The target is a bacterial DUF190 domain-containing protein.

Target sequence: MDVYHIWCDLQLGSSDVEFADAVRAYLGRLAEDGRIAGHRLTRRKLGLGPRTLGEFQIEIDVEELAQLDRAFGEVSRREAPIESLHHAVNRHAARVEFALYRDFPDPGRVRGSERF

Starting nanobody, numbered sequentially along the chain: QVQLQESGGGLVQAGGSLRLSCAASGSSSIFNIMGWYRQAPGKQRELVAHSSDDGRTDYADSVKGRFTISRDNAKNTVYLQMNSLKPEDTAVYYCNALQIPSMFEIHFYWGQGTQVTVSS

Predicted starting complex, target first:
């Protein structure tokens, strides 16, 4: 499983509940359509964590990276409301950072013969 | 429209060398990741090497020490220097590239592939 991580803050004046609703609507639709394997939205707790990372974190699970291209490209090329859902998330976000992670150990790693 | 064009494949004897090139056209922006995959007949496509726009590289264990990836960001071109080639390196080699212009815009591109055949 590959995981696409996104960190962001909200734009000044944006509603945190509206942002959460927009994220759920957009990524929930992608998951419901089988375009992604899963998603999760989290928010910084107690202010604890590196200051370089945003207050909100989105996790998107896929079987392979090409799945992300297909999922985002197909949705953004479709008629409304899909395009509107995508825009509704993007308009709230500020200071956006990304990272790609994968499950570890990799599925091909054999215990006793792999190096970490 | 982004297109990836591989070159440099061919037939080589075991122990020999080849240099693959892949030029990306249709975008003036640099790519976050450029890399190489390969697929032998009857096998799944596997990662060979990739290079990030900030210079970090990664290699499959089977090619470490023999293959070197490099890139020229100004030309949107990635290279794979393949030394000490073995028959098991025989495959179609595919260039790929990843662009992330914004958080929900990911473009993953593939070249058409170039055949590398290593004879014993």
């Amino acid at each position: 499983m590959d995981v696409y991580h996104i960190w962001c803050d909200l734009q000044l004046g944006s509603s945190d509940v509206e942002f959460a609703d927009a994220v759920r609507a957009y990524l929930g639709r992608l998951a419901e359509d089988g375009r992604i394997a899963g998603h999760r939205l989290t928010r910084r707790k107690l202010g604890l964590g590196p200051r370089t990372l945003g207050e909100f974190q989105i996790e998107i699970d896929v079987e392979e990276l090409a799945q992300l291209d297909r999922a985002f490209g197909e949705v953004s090329r479709r008629e409304a409301p899909i395009e509107s859902l995508h825009h509704a998330v993007n308009r709230h976000a500020a200071r956006v950072e990304f990272a790609l992670y994968r499950d570890f150990p990799d599925p091909g790693r054999v215990r006793g013969s792999e190096r970490f | 429209q982004v297109q990836l064009q591989e070159s440099g494949g061919g037939l080589v004897q075991a122990g020999g060398s080849l240099r693959l090139s892949c030029a990306a056209s249709g975008s003036s922006s640099i790519f976050n990741i450029m890399g190489w995959y390969r697929q032998a007949p009857g096998k799944q496509r596997e990662l060979v090497a990739h290079s990030s726009d900030d210079g970090r590289t990664d290699y499959a264990d089977s090619v470490k020490g023999r293959f070197t990836i490099s890139r020229d960001n100004a030309k949107n071109t990635v290279y794979l220097q393949m030394n000490s080639l073995k028959p098991e390196d025989t495959a179609v080699y595919y260039c790929n590239a990843l662009q992330i212009p914004s958080m929900f815009e990911i473009h993953f591109y593939w070249g058409q592939g170039t055949q590398v055949t290593v004879s014993s």

All structures and effects here come from a model's predictions of the interface, with nothing measured in the lab.

When you put M103S and I106N into the binder, predicted affinity for the target falls sharply. Both sit in CDR3, where M103 packs on target I6, N90, V96 and F98, and I106 on target Y4, L68 and F72. The variant has no reliable pose, plausibly because small polar side chains cover these mostly nonpolar surfaces poorly.

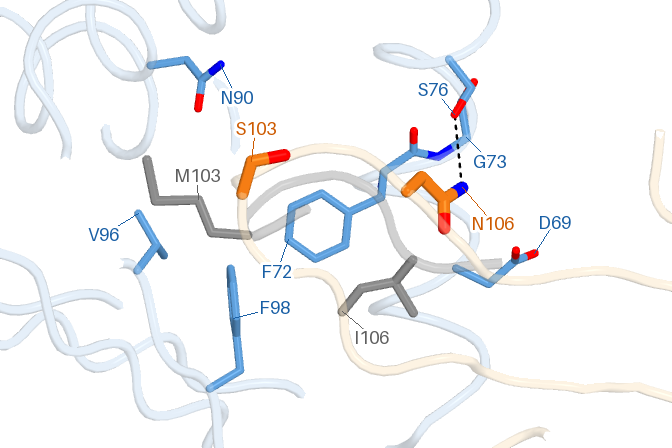
M103S and I106N near target F72, N90, V96 and F98, with old side chains gray, new ones orange and target residues blue. The close-ups each come from a single predicted structure, whose polar contacts are dashed; a bond that most other predictions lack is treated as absent in the text.

For predicted binding to the target, I106V with F108L in CDR3 is beneficial. V106 keeps isoleucine's contacts while staying nonpolar. L108 retains the backbone hydrogen bond to target D69 and adds packing on target L65 and A66, and binder L98 now reaches L65 too. That extra packing may explain the gain, though neither change is tested alone. Both carry forward.

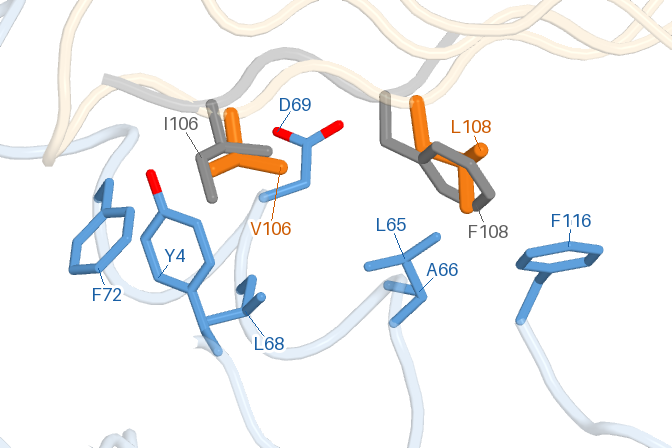
I106V and F108L beside target Y4, L65, A66, L68, D69 and F72.

With D58L, F104L and L108Y, the binder likely ranks above the running best. In CDR3, L104 gives up phenylalanine's contacts with target I6 and I60, keeps Y26, F72, H86 and V89, and gains a backbone hydrogen bond to H86. Binder M103 picks up target V89, suggesting that the loop settles differently, while binder L98 leaves target L65. Y108 preserves leucine's contacts, and L58 in CDR2 only grazes target F116. All three carry forward and share the credit.

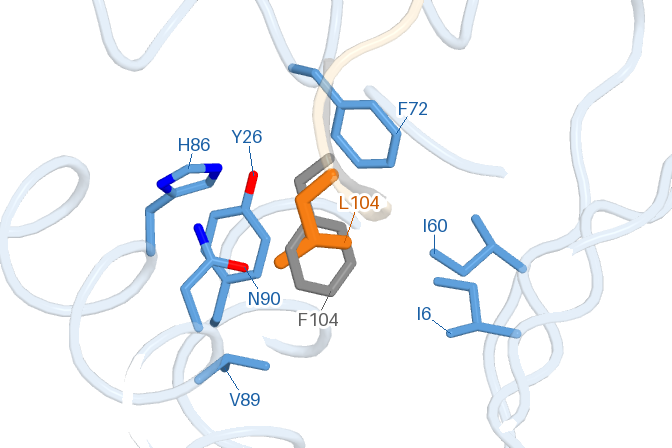
F104L among target I6, Y26, I60, F72, H86 and V89.

Per the model, L58W with L104S probably impairs recognition of the target severely. S104 hydrogen-bonds to target H86 and N90 but loses Y26, F72 and V89, and binder M103 loses target V89 and A93. W58 makes no lasting contact. The new polar bonds seem a poor trade for a filled hydrophobic pocket.

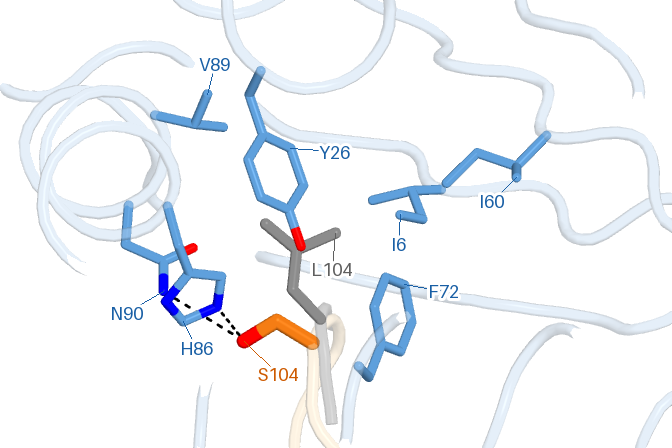
L104S with target Y26, F72, H86, V89 and N90.

With M103E and Y108F, the binder may well bind the target far less avidly. The model cannot place it with confidence. Methionine lies against target I6, V89, N90, A93 and V96, where burying a charge should be costly. Position 108 also loses its hydroxyl, so the blame cannot be assigned cleanly.

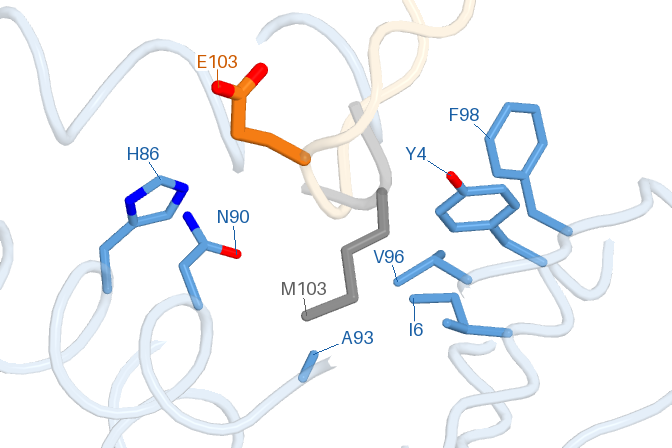
M103E, laid onto the earlier design's pose, near target Y4, I6, N90, A93 and V96.

When you put E105I and Y108M into CDR3, modelled affinity drops steeply. No dependable pose remains. In the running best, E105 only brushes target F72, while Y108 packs on target L65 and A66. Losing the ring or an exposed charge could matter, but leucine is accepted at 108 earlier, and the contacts do not settle the cause.

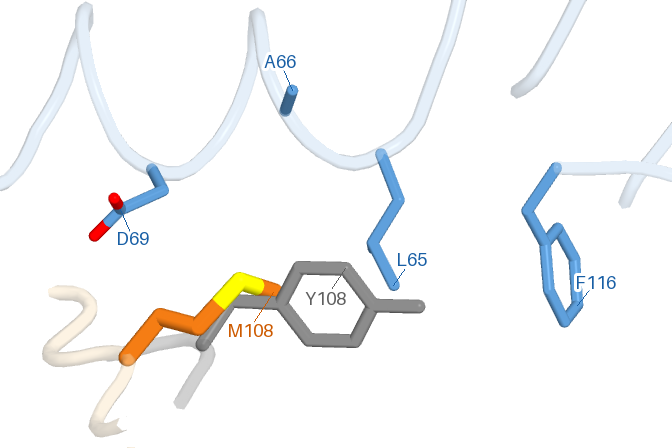
Y108M beside target L65, A66 and D69.

For predicted binding, M103Y with V106T is strongly detrimental. Y103 keeps the backbone hydrogen bond to target Y4, hydrogen-bonds to N90 and reaches F98, but loses V89 and A93. The more polar T106 loses target Y4, as does binder I100. Binder L104 loses target V89 and its backbone bond to H86. Despite added packing by binder L98 and Y108, the bulkier ring and the threonine together appear to unseat the loop.

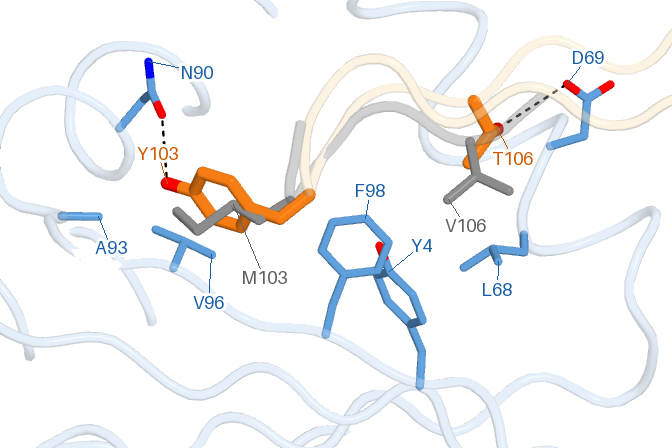
M103Y and V106T near target Y4, L68, N90, A93 and V96.

With N32S and L104P, the binder likely ranks far below the running best. Its pose is unresolved. N32 in CDR1 has only a glancing contact with target F98, making proline the likelier cause: it restricts the backbone, has no amide hydrogen to donate and cannot fill the pocket as leucine does.

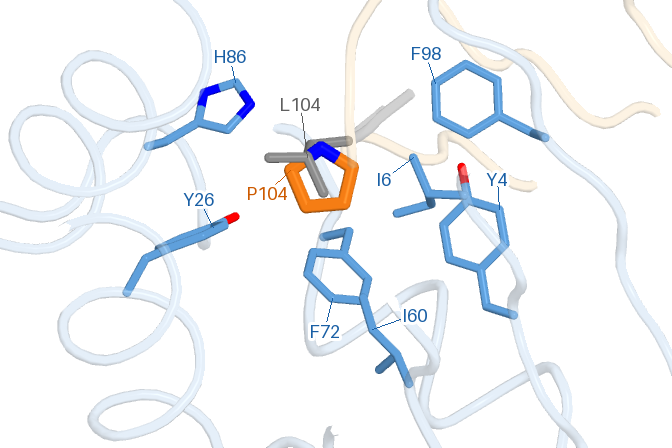
L104P among target I6, Y26, F72 and H86.

Per the model, combining N32D, L104F and Y108F probably weakens recognition greatly. F104 regains target I6 and I60 but loses the backbone bond to H86. F108 packs on target D69 instead of A66, and D32 brings a charge near target F98. Both phenylalanines are present in the starting design, so neither is excluded outright, but touching more target residues evidently need not mean a better fit.

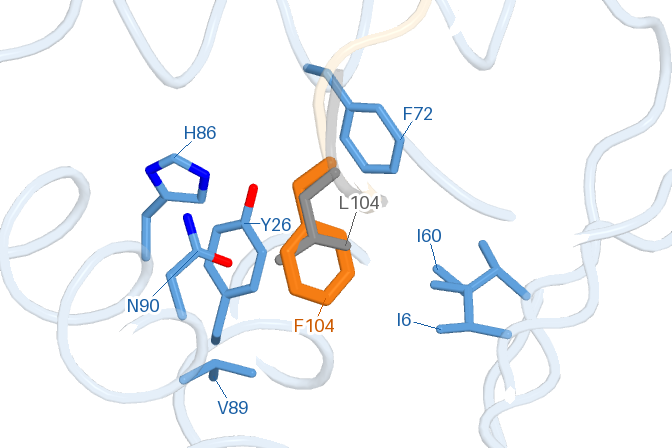
L104F with target I6, Y26, I60, F72, H86 and V89.

With I100P, S102G and L104N in CDR3, the binder may well hold the target much less tightly. The model finds no convincing pose. I100 normally packs on target Y4 and F98, and S102 skims Y4. Proline and glycine may reshape the loop, while asparagine offers a polar amide to leucine's largely nonpolar pocket.

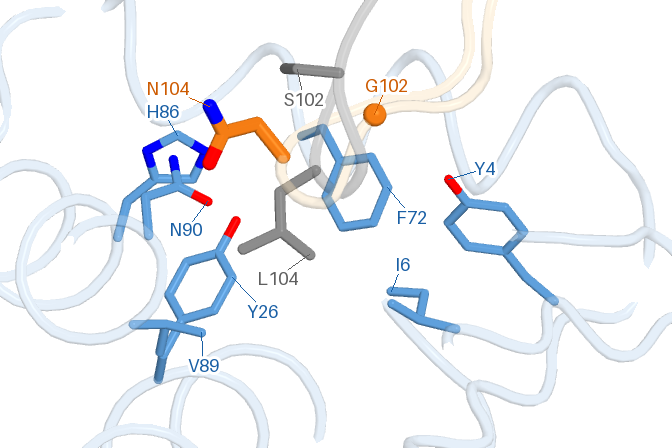
L104N and S102G, laid onto the earlier design's pose, near target Y4, Y26, F72 and H86.

When you put S102Y, L104H and H107Q into CDR3, expected affinity falls a long way. Again the placement is uncertain. S102 and H107 make only marginal contact, with target Y4 and D69 respectively. A polar ring replacing L104 is the natural suspect, although a large tyrosine at 102 could also crowd the interface.

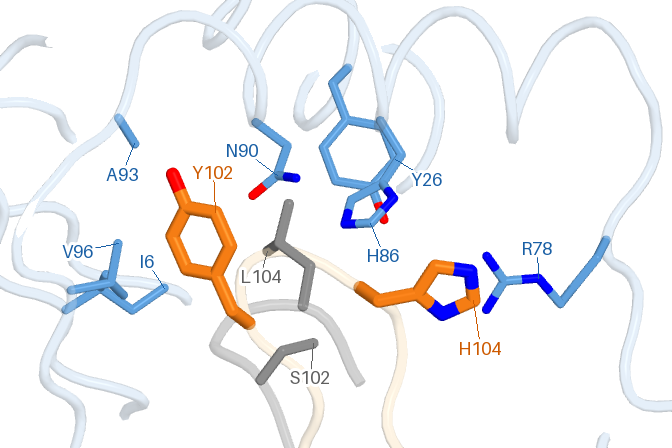
L104H and S102Y near target I6, Y26, H86, N90 and V96.

For computed binding to the target, I33L with P101R is beneficial. L33 in CDR1 just reaches target L100, where isoleucine has no stable contact. Neither proline nor arginine at CDR3 position 101 holds a contact. The contacts explain little here, though removing proline may let the loop relax. Both changes carry forward.

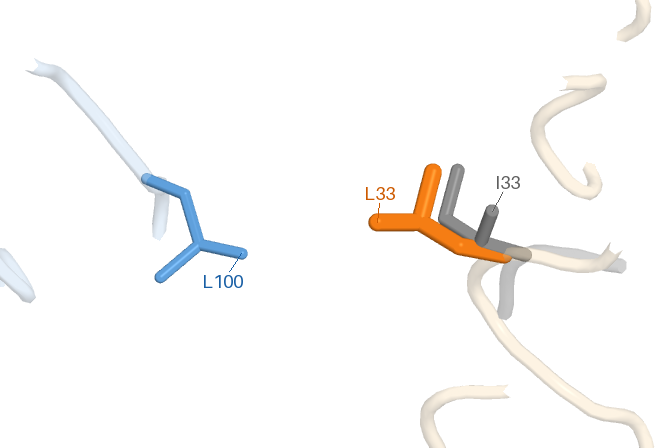
I33L beside target L100.

With L58A and Q99L, the binder likely ranks below the running best. Neither CDR2 position 58 nor CDR3 position 99 has a persistent target contact before or after, so any effect is presumably indirect.

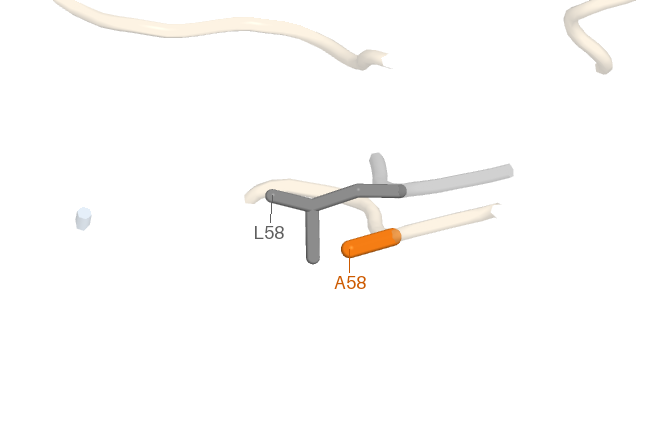
L58A, with no target residue close enough to be drawn.

Per the model, R56G with Q99L probably impairs recognition of the target. Position 56 in CDR2 also makes no regular contact as either residue. The contacts give no explanation, but Q99L is common to this variant and the previous one.

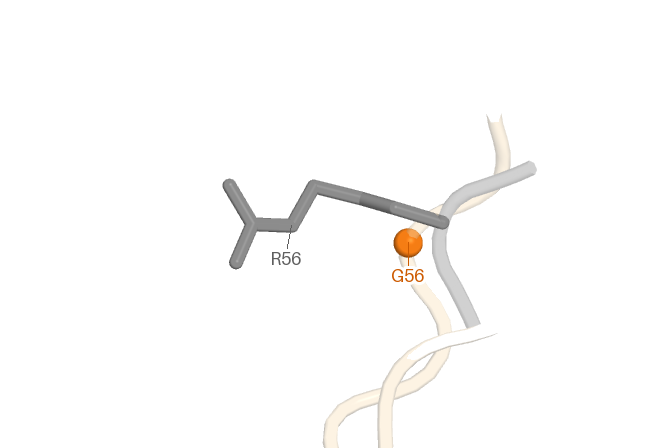
R56G, with no target residue near enough to be shown.

With Q99L and E105D, the binder may well bind the target less avidly. D105 keeps glutamate's charge and its faint contact with target F72, and L99 still does not engage the target. The recurring loss suggests that glutamine helps support the loop, although Q99L never appears alone.

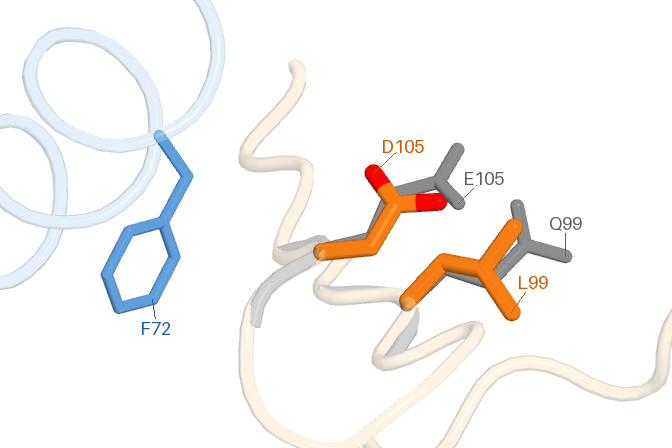
E105D and Q99L, shown with target F72.

When you put F31I and E105D into the binder, predicted affinity holds about level. Position 31 in CDR1 has no sustained contact either way, D105 still grazes target F72, and binder L98 gains packing on target L100. Aspartate appears tolerated, which points further to Q99L in the previous variant. The running best stays unchanged.

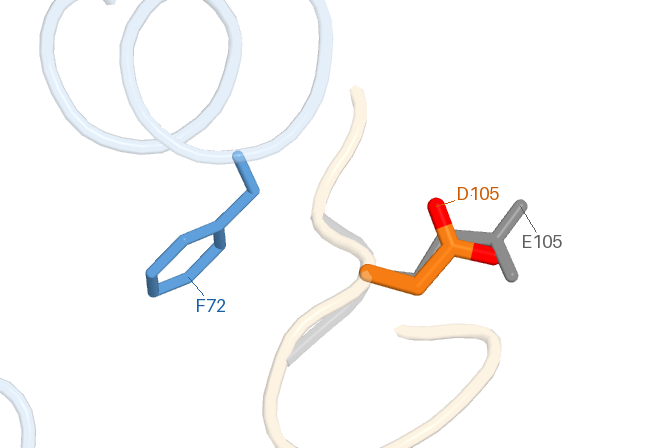
E105D next to target F72.

The best design overall carries I33L, D58L, P101R, F104L, I106V and F108Y. It is predicted to bind far better than the start, with a confidently modelled interface.

Final sequence: QVQLQESGGGLVQAGGSLRLSCAASGSSSIFNLMGWYRQAPGKQRELVAHSSDDGRTLYADSVKGRFTISRDNAKNTVYLQMNSLKPEDTAVYYCNALQIRSMLEVHYYWGQGTQVTVSS

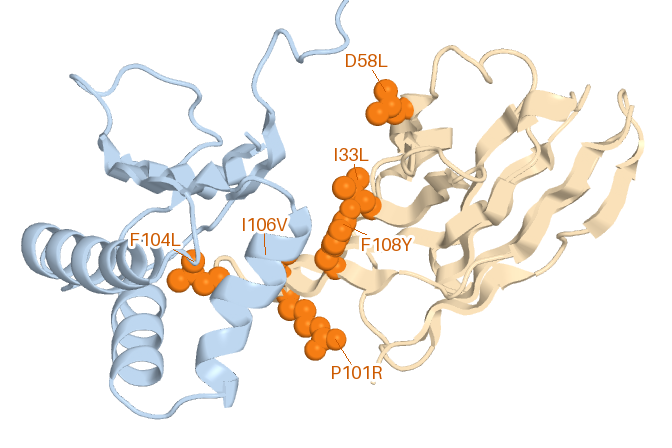
The whole final complex, with the target pale blue, the binder pale orange and side chains that differ from the start as orange spheres.

The predictions favor a binder that presents a row of mostly hydrophobic CDR3 side chains. I100 covers target Y4 and F98. Position 103 suits a flexible, nonpolar methionine against target I6, V89, A93 and V96. Position 104 suits leucine among target Y26, F72, H86 and V89, and 106 a compact valine against target Y4, L68 and F72. At 108, tyrosine or leucine covers target L65 and A66. Backbone hydrogen bonds from binder 103, 104 and 108 to target Y4, H86 and D69, respectively, hold the row in place. At the edge, framework K64 forms a salt bridge with target E114, though binder D61 lies near that same negative charge.

The predictions disfavor variants with polar or charged side chains at binder 103, 104 or 106, proline at 100 or 104, or leucine at 99, as well as those replacing Y108 with phenylalanine or methionine. An acidic residue at 105 is the safer choice. Each of these preferences is inferred from changes made in combination.